# Reading a Charged Surface: Antibody Mutations on a Winged Helix Protein

The target is an ArnR1-like winged helix-turn-helix domain-containing protein from *Pyrobaculum*. The site of interest poses a problem of mixed charge. Acidic residues (Glu28, Glu57, Asp59) lie among basic ones (Arg48, Arg64, Arg67), with the aromatic residues Trp51, Phe58 and Tyr62 close by. A binder must pair each charge with its opposite and still find somewhere to bury its greasy side chains.

Target sequence: MIDVKDLASRITVADVAVLAVLFAYGGELAEGDLLYHVSKLGYDAELRYLWELKLVEFDAGYWRLTRRGVELLEAVDDVMKLFDRAKIRERIKAKK

The binder is an antibody Fv. Its residues carry the prefix H: (heavy chain) or L: (light chain) and are numbered sequentially along each chain; residues without a prefix belong to the target.

Starting design: VH: EVQLQQSGAELVKPGASVKLSCTASGFSIADDLIHWVKQRPEQGLEWIGRIDVFTGITRYDPKFQGKATITADTSSNSAYLQVSSLTSEDTAVYYCARFVNSKQALAYWGQGTSVTVSS VL: DIQMTQTTSSLSASLGDRVTISCRASQDISNYLNWYQQKPDGTVKLLIYYADNLQSGVPSRFSGSGSGTDYSLTISNLEQEDVATYFCQQSQSYPLTFGGGTKLEIK

Modelled complex:
């Protein structure tokens, strides 16, 4: 069982942007593509931190959204509204 | 104890397809990468591809694109490799393996399934 | 694709010896290099991951070293159970690739 409230207190808006970008692109992106899309949203995030929290995984140059990462993204959806997350929420809905 | 149990040996005719299974015990594959590796007689190991069981996303060595299909079924805790349009080049032992992300390595291997393609 | 080369295809040594198996990548793999042991019966197991980390349950006489493009597996104090083929493998980029293997025999 994931304690998403505890995890949500430990991540930034930039971290949420990383998870949202991964979700929007099907759950996996090459590192360069991921960083490019996150930077176009205006954020600079530390991927190693998210990996240490098990919100993402890395293999052979690709970053992948984990089940834990999806759960966190869904749990903090209301916080995302404060940062024009309507676009990100529409991408999440389209990927379902 | 973590184990990957593979299906039994196959003797198949050219042009047919074969579907090999890899069943996990001691862990759930639902959040894992399961990889498949080929070894022809008297030859080395060749990576075929892998599946992210959570997302269903697969990646293949280009040499196996269209030849191999990797799938998974979380309800049976199993991954599968289908090899189509069989030729003598497909005669090999096929291994499944669990990729452990913290190690960046194939940490647990199945026992292998021998496939013999004969006319 | 990243080619992995093990120039020594077979190696013969005596019990108690120290042997080193080399592996070279065609480009920098940033220590994403693993070593596997394949016993004569076909059983494969991980020995070393991320260049120099010992897998749980593997005897400490096995060690890994190297960086960049050049990597080595060292087996000290050889035992009969070490008769096997040893493969290196890179996880830097897809497709994952293996070295050709080094078959170790005890004379």
């Amino acid at each position: 069982m994931i304690d998403v409230k505890d995890l949500a207190s430990r991540i930034t808006v930039a971290d949420v942007a990383v998870l949202a970008v991964l979700f929007a692109y099907g759950g996996e992106l090459a590192e360069g593509d991921l960083l490019y899309h996150v930077s176009k949203l205006g954020y600079d995030a530390e991927l190693r931190y998210l990996w240490e929290l098990k919100l993402v995984e890395f293999d052979a140059g690709y970053w992948r959204l984990t089940r834990r990462g999806v759960e966190l993204l869904e749990a903090v959806d209301d916080v995302m509204k404060l940062f024009d997350r309507a676009k990100i929420r529409e991408r999440i809905k389209a990927k379902k | 104890e973590v184990q990957l149990q593979q299906s039994g040996a196959e003797l198949v005719k050219p042009g047919a397809s074969v579907k090999l299974s890899c069943t996990a015990s001691g862990f759930s594959i639902a959040d894992d990468l399961i990889h498949w590796v080929k070894q022809r007689p008297e030859q080395g190991l060749e990576w075929i591809g892998r599946i992210d069981v959570f997302t269903g996303i697969t990646r293949y060595d280009p040499k196996f694109q269209g030849k191999a299909t990797i799938t998974a079924d979380t309800s049976s805790n199993s991954a599968y490799l289908q090899v189509s349009s069989l030729t003598s080049e497909d005669t090999a032992v096929y291994y499944c393996a669990r990729f452990v992300n913290s190690k960046q390595a194939l940490a647990y291997w199945g026992q292998g399934t021998s496939v013999t393609v004969s006319s | 694709d990243i080619q992995m080369t093990q120039t020594t295809s077979s190696l013969s040594a005596s019990l108690g010896d120290r042997v080193t198996i080399s592996c070279r990548a065609s480009q920098d793999i940033s220590n994403y290099l693993n070593w596997y042991q394949q016993k004569p019966d076909g059983t494969v197991k991980l020995l070393i991951y991320y260049a120099d980390n010992l897998q749980s349950g593997v005897p400490s006489r096995f060690s890994g070293s190297g960086s960049g493009t050049d990597y080595s597996l060292t087996i000290s104090n050889l035992e009969q159970e070490d008769v096997a083929t040893y493969f290196c493998q890179q996880s830097q980029s897809y497709p994952l690739t293996f070295g050709g293997g080094t078959k170790l025999e005890i004379k």

In this design, H:Arg50 and H:Arg59 form salt bridges with Glu28, H:Arg50 also pairs with Asp59, and H:Asp31 and H:Asp52 pair with Arg67 and Arg64. H:Phe54 packs against Thr66, Arg67 and Val70. L:Tyr94 hydrogen-bonds to Asp59. The structures are models, and every effect on binding reported here is a computed interface score, not a laboratory measurement.

## H:isoleucine 57 to valine with H:phenylalanine 99 to lysine

Both residues sit in heavy-chain loops, 57 in CDR-H2 and 99 in CDR-H3. H:Ile57 packs on Glu28, and H:Phe99 packs on Asp59. Together, the two mutations are predicted to be a gain for binding, and both enter the working design. Valine keeps the contact with Glu28, while lysine forms a salt bridge with Asp59. Elsewhere, H:Asn101 loses its hydrogen bonds to Trp51 and to the backbone of Phe58. A polar side chain may suit acidic Asp59 better than a greasy ring, but the paired change cannot show which mutation matters.

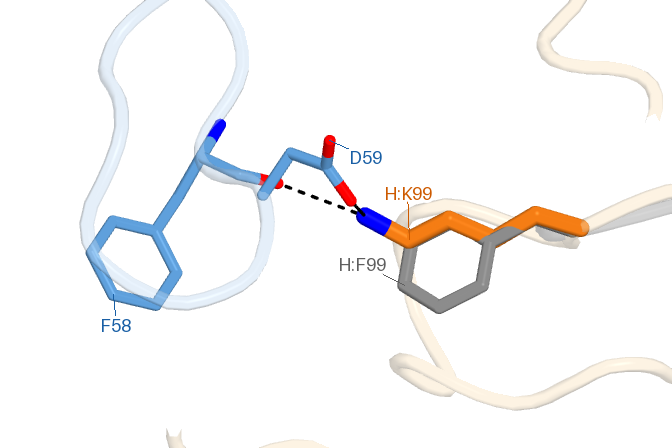
Close-up of H:phenylalanine 99 to lysine, with the old side chain in gray, the new one in orange and the target's Phe58 and Asp59 in blue. Only one of the repeated predictions is pictured each time, with dashes for its possible hydrogen bonds; the discussion ignores those that don't recur across predictions.

## H:arginine 59 to leucine

Consider H:arginine 59 to leucine, in CDR-H2. The arginine forms a salt bridge with Glu28, and it both hydrogen-bonds to and packs on Tyr62. Relative to the working design, the predicted affinity of this binder for the target is greatly lowered, so arginine stays. The model cannot place the leucine with confidence. The likely reason is lost charge and polarity: leucine can neither pair with Glu28 nor hydrogen-bond to Tyr62.

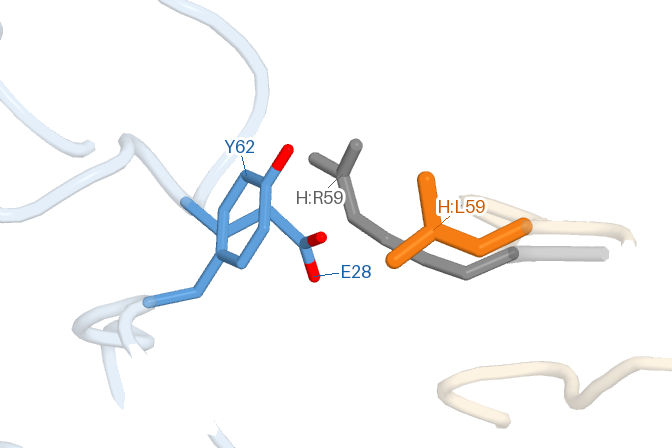
Close-up of H:arginine 59 to leucine, with the target's Glu28 and Tyr62.

## L:tyrosine 94 to asparagine

L:Tyr94, in CDR-L3, hydrogen-bonds to Asp59 and packs on Asp59, Ala60 and Tyr62. If asparagine is engineered in here, the target is predicted to find the binder a looser partner, and the working design is unchanged. Asparagine makes only slight contact with Ala60 and Tyr62, and the bond to Asp59 is gone, although H:Lys99 now packs on that aspartate. Asparagine is polar but small and not aromatic, so it probably cannot cover the surface that tyrosine covers.

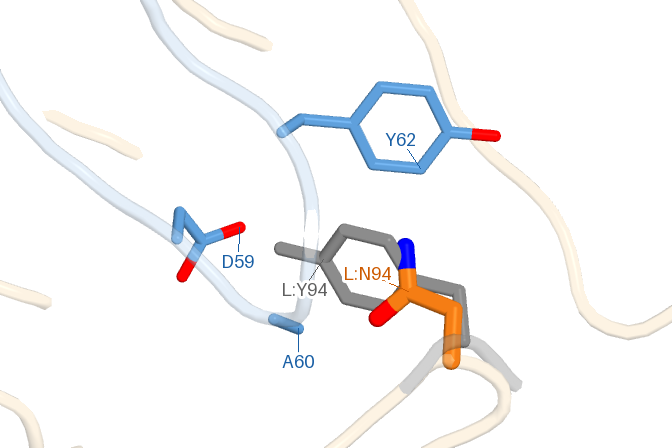
Close-up of L:tyrosine 94 to asparagine, with the target's Asp59, Ala60 and Tyr62.

## L:tyrosine 94 to tryptophan

The same tyrosine, with the same contacts to Asp59, Ala60 and Tyr62, is now exchanged for a larger aromatic residue. For L:tyrosine 94 to tryptophan, binding to the target is predicted to be far lower, and tyrosine is retained. The tryptophan has no reliable modelled position, so its contacts cannot be read. Its greater bulk, and the loss of tyrosine's hydroxyl group, may both count against it.

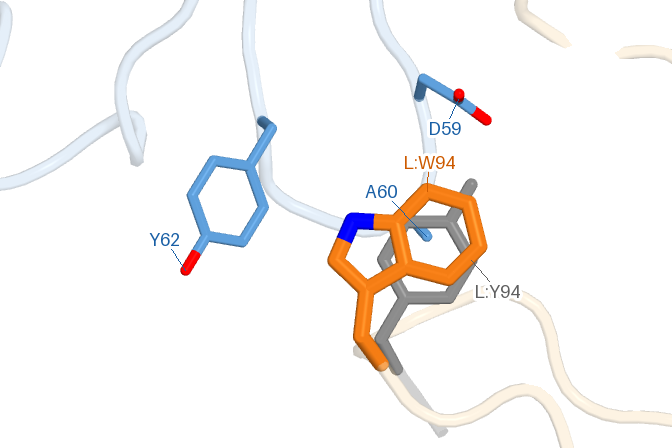
Close-up of L:tyrosine 94 to tryptophan, with the target's Asp59, Ala60 and Tyr62.

## H:leucine 33 to glycine

H:Leu33, in CDR-H1, packs on Asp59 and Arg64. Carrying glycine at this position, the binder is expected to attach to the target far less firmly, and the mutation is dropped. Glycine has no side chain to offer and keeps no steady contact with the target. H:Asp52 shifts a little, packing on Arg64 and no longer crowding the like-charged Glu28, but this does not make up the difference. The simplest inference is that the missing hydrophobic bulk leaves a gap.

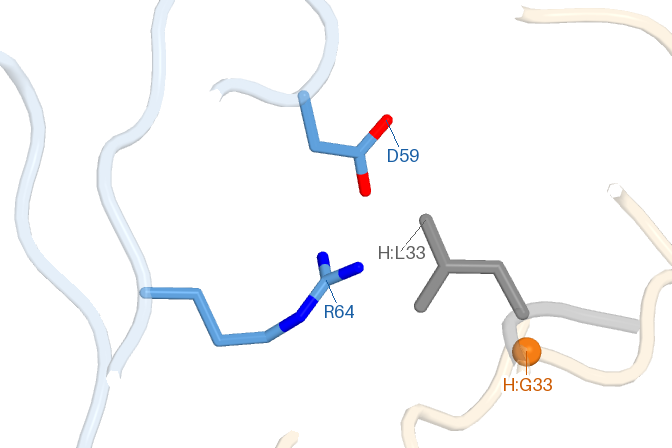
Close-up of H:leucine 33 to glycine, with the target's Asp59 and Arg64.

## H:threonine 55 to histidine

H:Thr55 lies in CDR-H2 and only grazes Gly26, Gly27 and Leu65. The affinity annotation for H:threonine 55 to histidine is a predicted improvement over the working design, which now carries the histidine. The new side chain packs on Gly27 and Leu65 and hydrogen-bonds to the backbone of Leu65. In CDR-H3, H:Asn101 regains its hydrogen bonds to Trp51 and the Phe58 backbone, and H:Gln104 packs on Trp51. Histidine is larger than threonine and still polar, which probably lets it fill space and hydrogen-bond at once.

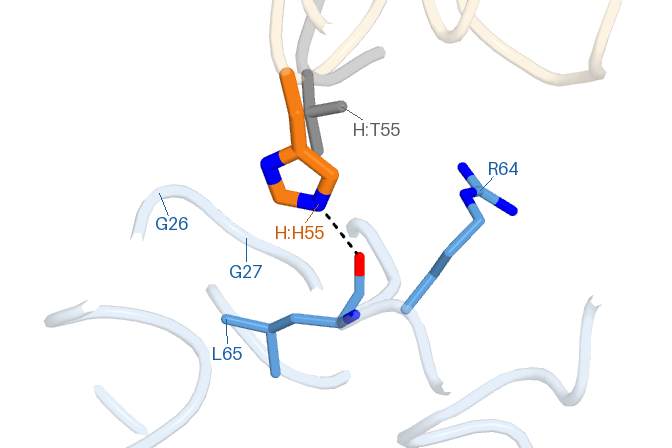
Close-up of H:threonine 55 to histidine, with the target's Gly26, Gly27, Arg64 and Leu65.

## L:serine 91 to aspartate with L:serine 93 to histidine

Both serines belong to CDR-L3 and sit at the fringe of the interface. L:Ser91 lightly touches Phe58 and Ala60; L:Ser93 lightly touches Ala60 and Gly61. Together, these mutations are predicted to be a loss for binding, and both serines stay. The aspartate keeps only a faint contact with Ala60, and the histidine touches what the serine did. The larger change is on the other chain, where H:Asn101 loses both hydrogen bonds and H:Gln104 its packing on Trp51. The contacts do not show how the light-chain changes cause this, or which of them is responsible.

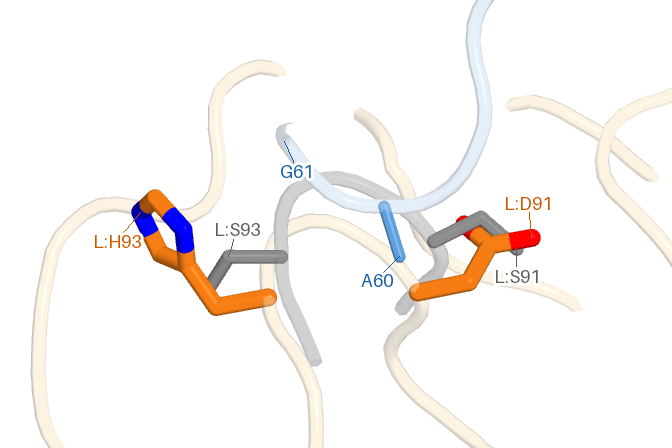
Close-up of L:serine 91 to aspartate and L:serine 93 to histidine, with the target's Ala60 and Gly61.

## H:asparagine 101 to methionine with L:serine 91 to glutamine

Consider H:asparagine 101 to methionine made together with L:serine 91 to glutamine. The asparagine hydrogen-bonds to Trp51 and to the backbone of Phe58, and packs on Glu57; the serine lightly touches Phe58 and Ala60. Relative to the working design, the predicted affinity for the target is lowered, and neither mutation is kept. Methionine packs on Glu57 and Thr66 but makes no hydrogen bonds, H:Gln104 leaves Trp51, and glutamine barely reaches Ala60. Exchanging a polar side chain for a greasy one may explain the loss, though the glutamine could share the blame.

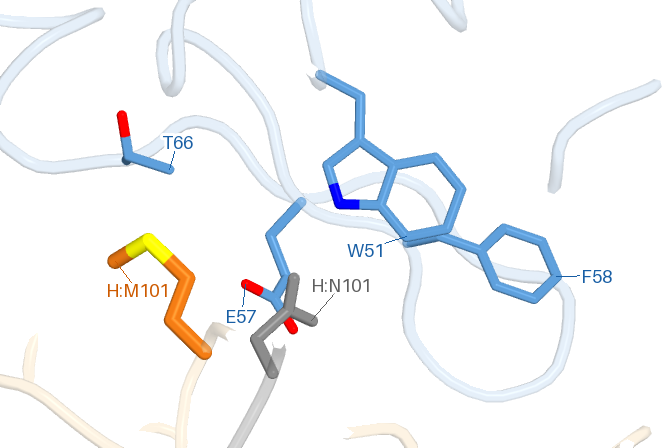
Close-up of H:asparagine 101 to methionine, with the target's Trp51, Glu57, Phe58 and Thr66.

## H:leucine 33 to methionine

This step returns to H:Leu33 and its packing on Asp59 and Arg64, now with another hydrophobic side chain. If methionine is engineered in, the target is predicted to find the binder a looser partner, so leucine remains. Yet methionine packs on the same two residues, and H:Asp31 even adds packing on Arg67. The listed contacts do not account for the loss.

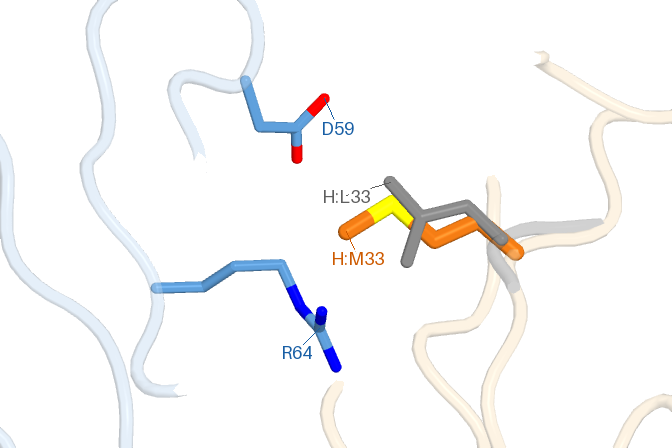
Close-up of H:leucine 33 to methionine, with the target's Asp59 and Arg64.

## L:serine 93 to tyrosine

L:Ser93 makes only light contact with Ala60 and Gly61. For L:serine 93 to tyrosine, binding to the target is predicted to be lower, and serine is kept. The much larger tyrosine touches the same two residues just as lightly. Its bulk brings no visible benefit, but the contacts do not reveal where the cost arises.

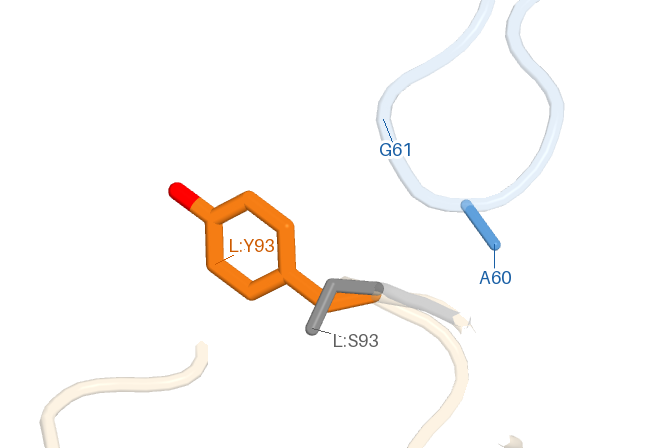
Close-up of L:serine 93 to tyrosine, with the target's Ala60 and Gly61.

## H:lysine 99 to histidine

H:Lys99, introduced earlier, holds a salt bridge with Asp59. Carrying histidine instead, the binder is expected to attach to the target more firmly, and histidine joins the working design. This is surprising, because the salt bridge disappears and histidine hardly touches Asp59. The only gain listed is H:Asp52 packing on Glu28, which is too little to explain the result. The salt bridge, at least, does not seem essential here.

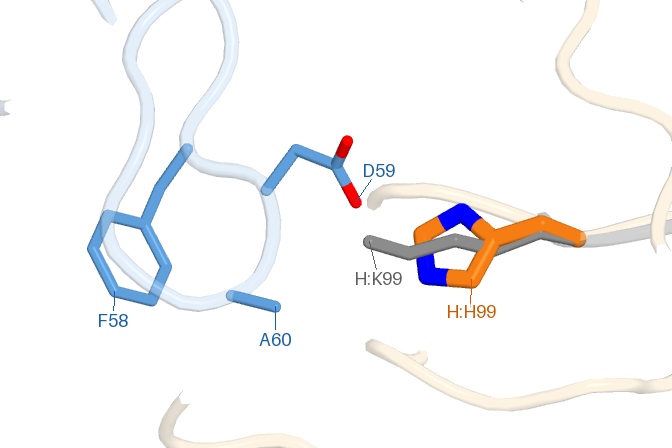
Close-up of H:lysine 99 to histidine, with the target's Phe58, Asp59 and Ala60.

## H:aspartate 31 to phenylalanine with H:valine 57 to tyrosine

H:Asp31, in CDR-H1, forms a salt bridge with Arg67, and H:Val57 packs on Glu28. The affinity annotation for this pair is a large predicted decline from the working design, which keeps aspartate and valine. Neither new aromatic side chain is placed with confidence. Phenylalanine cannot pair with Arg67, and tyrosine is much bulkier than valine; either could be at fault, and the step cannot separate them.

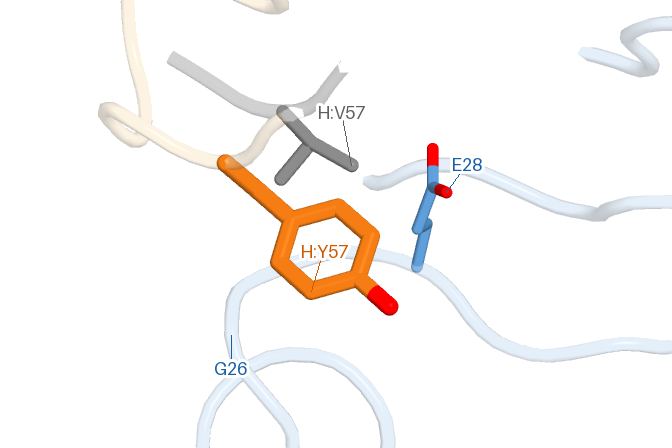
Close-up of H:valine 57 to tyrosine, with the target's Gly26 and Glu28.

## H:aspartate 52 to glutamate

H:Asp52, in CDR-H2, forms a salt bridge with Arg64 and also packs on Glu28, despite their like charges. H:aspartate 52 to glutamate is predicted to be a large loss for binding, and aspartate stays. Glutamate keeps the salt bridge and packs on Arg64, but contact with Glu28 is lost. So are the backbone hydrogen bonds from L:Gln92 to Gly61 and from L:Tyr94 to Ala60. Charge is unchanged, so the extra length of glutamate is the likelier problem.

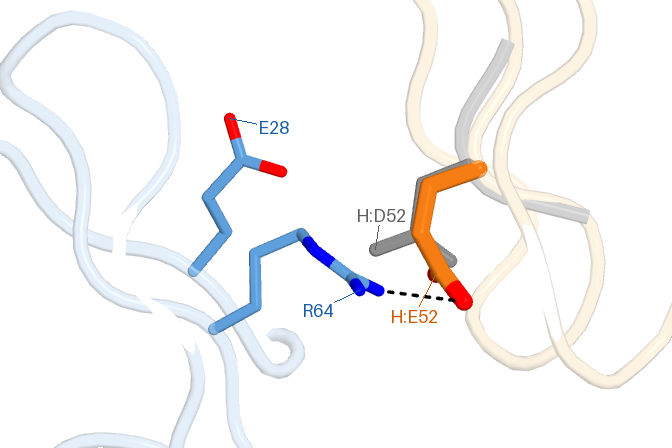
Close-up of H:aspartate 52 to glutamate, with the target's Glu28 and Arg64.

## H:asparagine 101 to leucine

Consider H:asparagine 101 to leucine, which tests this position alone. As before, asparagine hydrogen-bonds to Trp51 and the Phe58 backbone and packs on Glu57. Relative to the working design, the predicted affinity is greatly lowered, and asparagine is retained. Leucine packs on Glu57, Asp59 and Arg64, and H:His55 gains packing on Arg64, but H:Leu33 loses its contacts with Asp59 and Arg64, and H:Asp52 leaves Glu28. More packing does not compensate, probably because leucine cannot replace the hydrogen bonds.

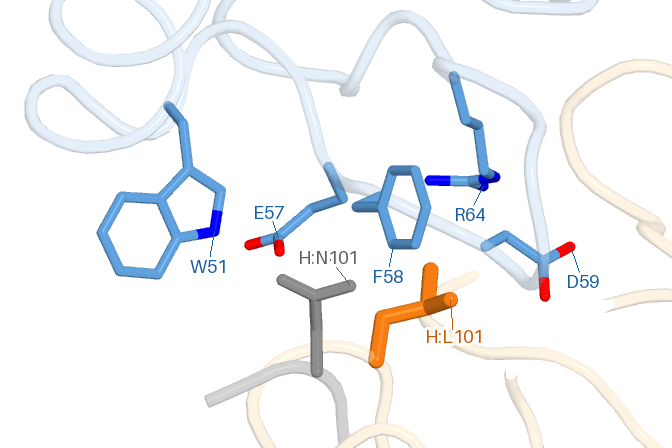
Close-up of H:asparagine 101 to leucine, with the target's Trp51, Glu57, Phe58, Asp59 and Arg64.

## H:aspartate 31 to glutamate with L:tyrosine 94 to proline

H:Asp31 pairs with Arg67. L:Tyr94 hydrogen-bonds to Asp59, packs on Asp59, Ala60 and Tyr62, and makes a backbone hydrogen bond with Ala60. If both mutations are engineered in, the target is predicted to find the binder a much looser partner, and neither is adopted. Glutamate preserves the salt bridge. Proline still packs on Ala60 and Tyr62 but loses both hydrogen bonds, while H:Arg59 loses its bond to Tyr62 and H:Asp52 its packing on Glu28. Proline's side chain cannot hydrogen-bond, which may matter most, but glutamate's share is unknown.

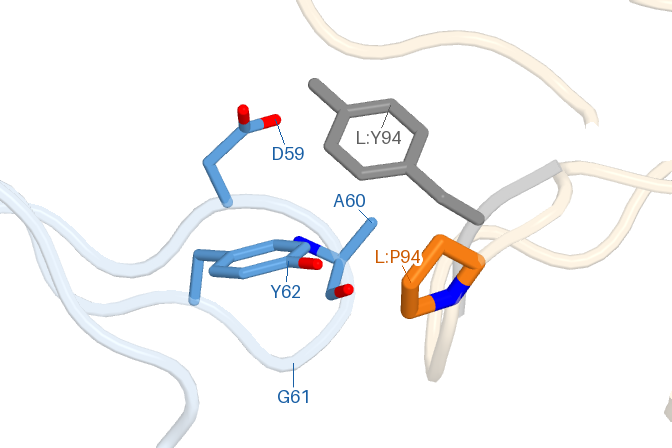
Close-up of L:tyrosine 94 to proline, with the target's Asp59, Ala60, Gly61 and Tyr62.

## The final design

The best design is the one reached with H:lysine 99 to histidine. It differs from the start by valine at H:57, histidine at H:55 and histidine at H:99, and its predicted binding is far better than the starting design's.

Final design: VH: EVQLQQSGAELVKPGASVKLSCTASGFSIADDLIHWVKQRPEQGLEWIGRIDVFHGVTRYDPKFQGKATITADTSSNSAYLQVSSLTSEDTAVYYCARHVNSKQALAYWGQGTSVTVSS VL: DIQMTQTTSSLSASLGDRVTISCRASQDISNYLNWYQQKPDGTVKLLIYYADNLQSGVPSRFSGSGSGTDYSLTISNLEQEDVATYFCQQSQSYPLTFGGGTKLEIK

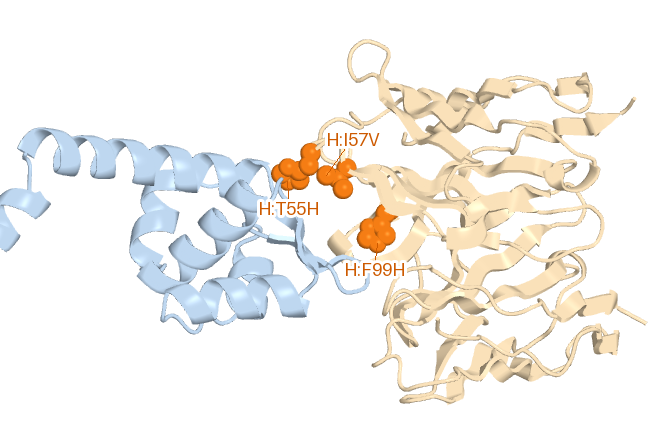
The whole final complex, with the target in pale blue, the binder in pale orange and the side chains that differ from the start as orange spheres.

## What this target wants from a binder

The predictions favor matched charge, placed precisely. Arginine at H:59 serves Glu28 and Tyr62, and leucine there is heavily penalized. Aspartate at H:52 suits Arg64, where even glutamate costs much. An acid at H:31 can pair with Arg67, though its replacements were tried only alongside other mutations. H:Arg50, which bridges Glu28 and Asp59, was never varied.

They also favor polar side chains that hydrogen-bond: asparagine at H:101, facing Trp51 and the Phe58 backbone, rather than leucine or, less certainly, methionine; and histidine at H:55, beside Gly27 and Leu65. At H:99, beside Asp59, histidine is preferred to lysine, for reasons the contacts leave open.

Shape matters as well. Tyrosine at L:94 combines an aromatic ring with a hydrogen bond to Asp59, and neither asparagine nor tryptophan replaces it. Leucine at H:33 outperforms both glycine and methionine. A compact valine is accepted at H:57, while tyrosine there remains under suspicion.

What to avoid, then, is greasy substitution at a hydrogen-bonding or charged position, and added bulk without added contact. The serines at L:91 and L:93 touch the target only lightly, yet no change tried there was predicted to help.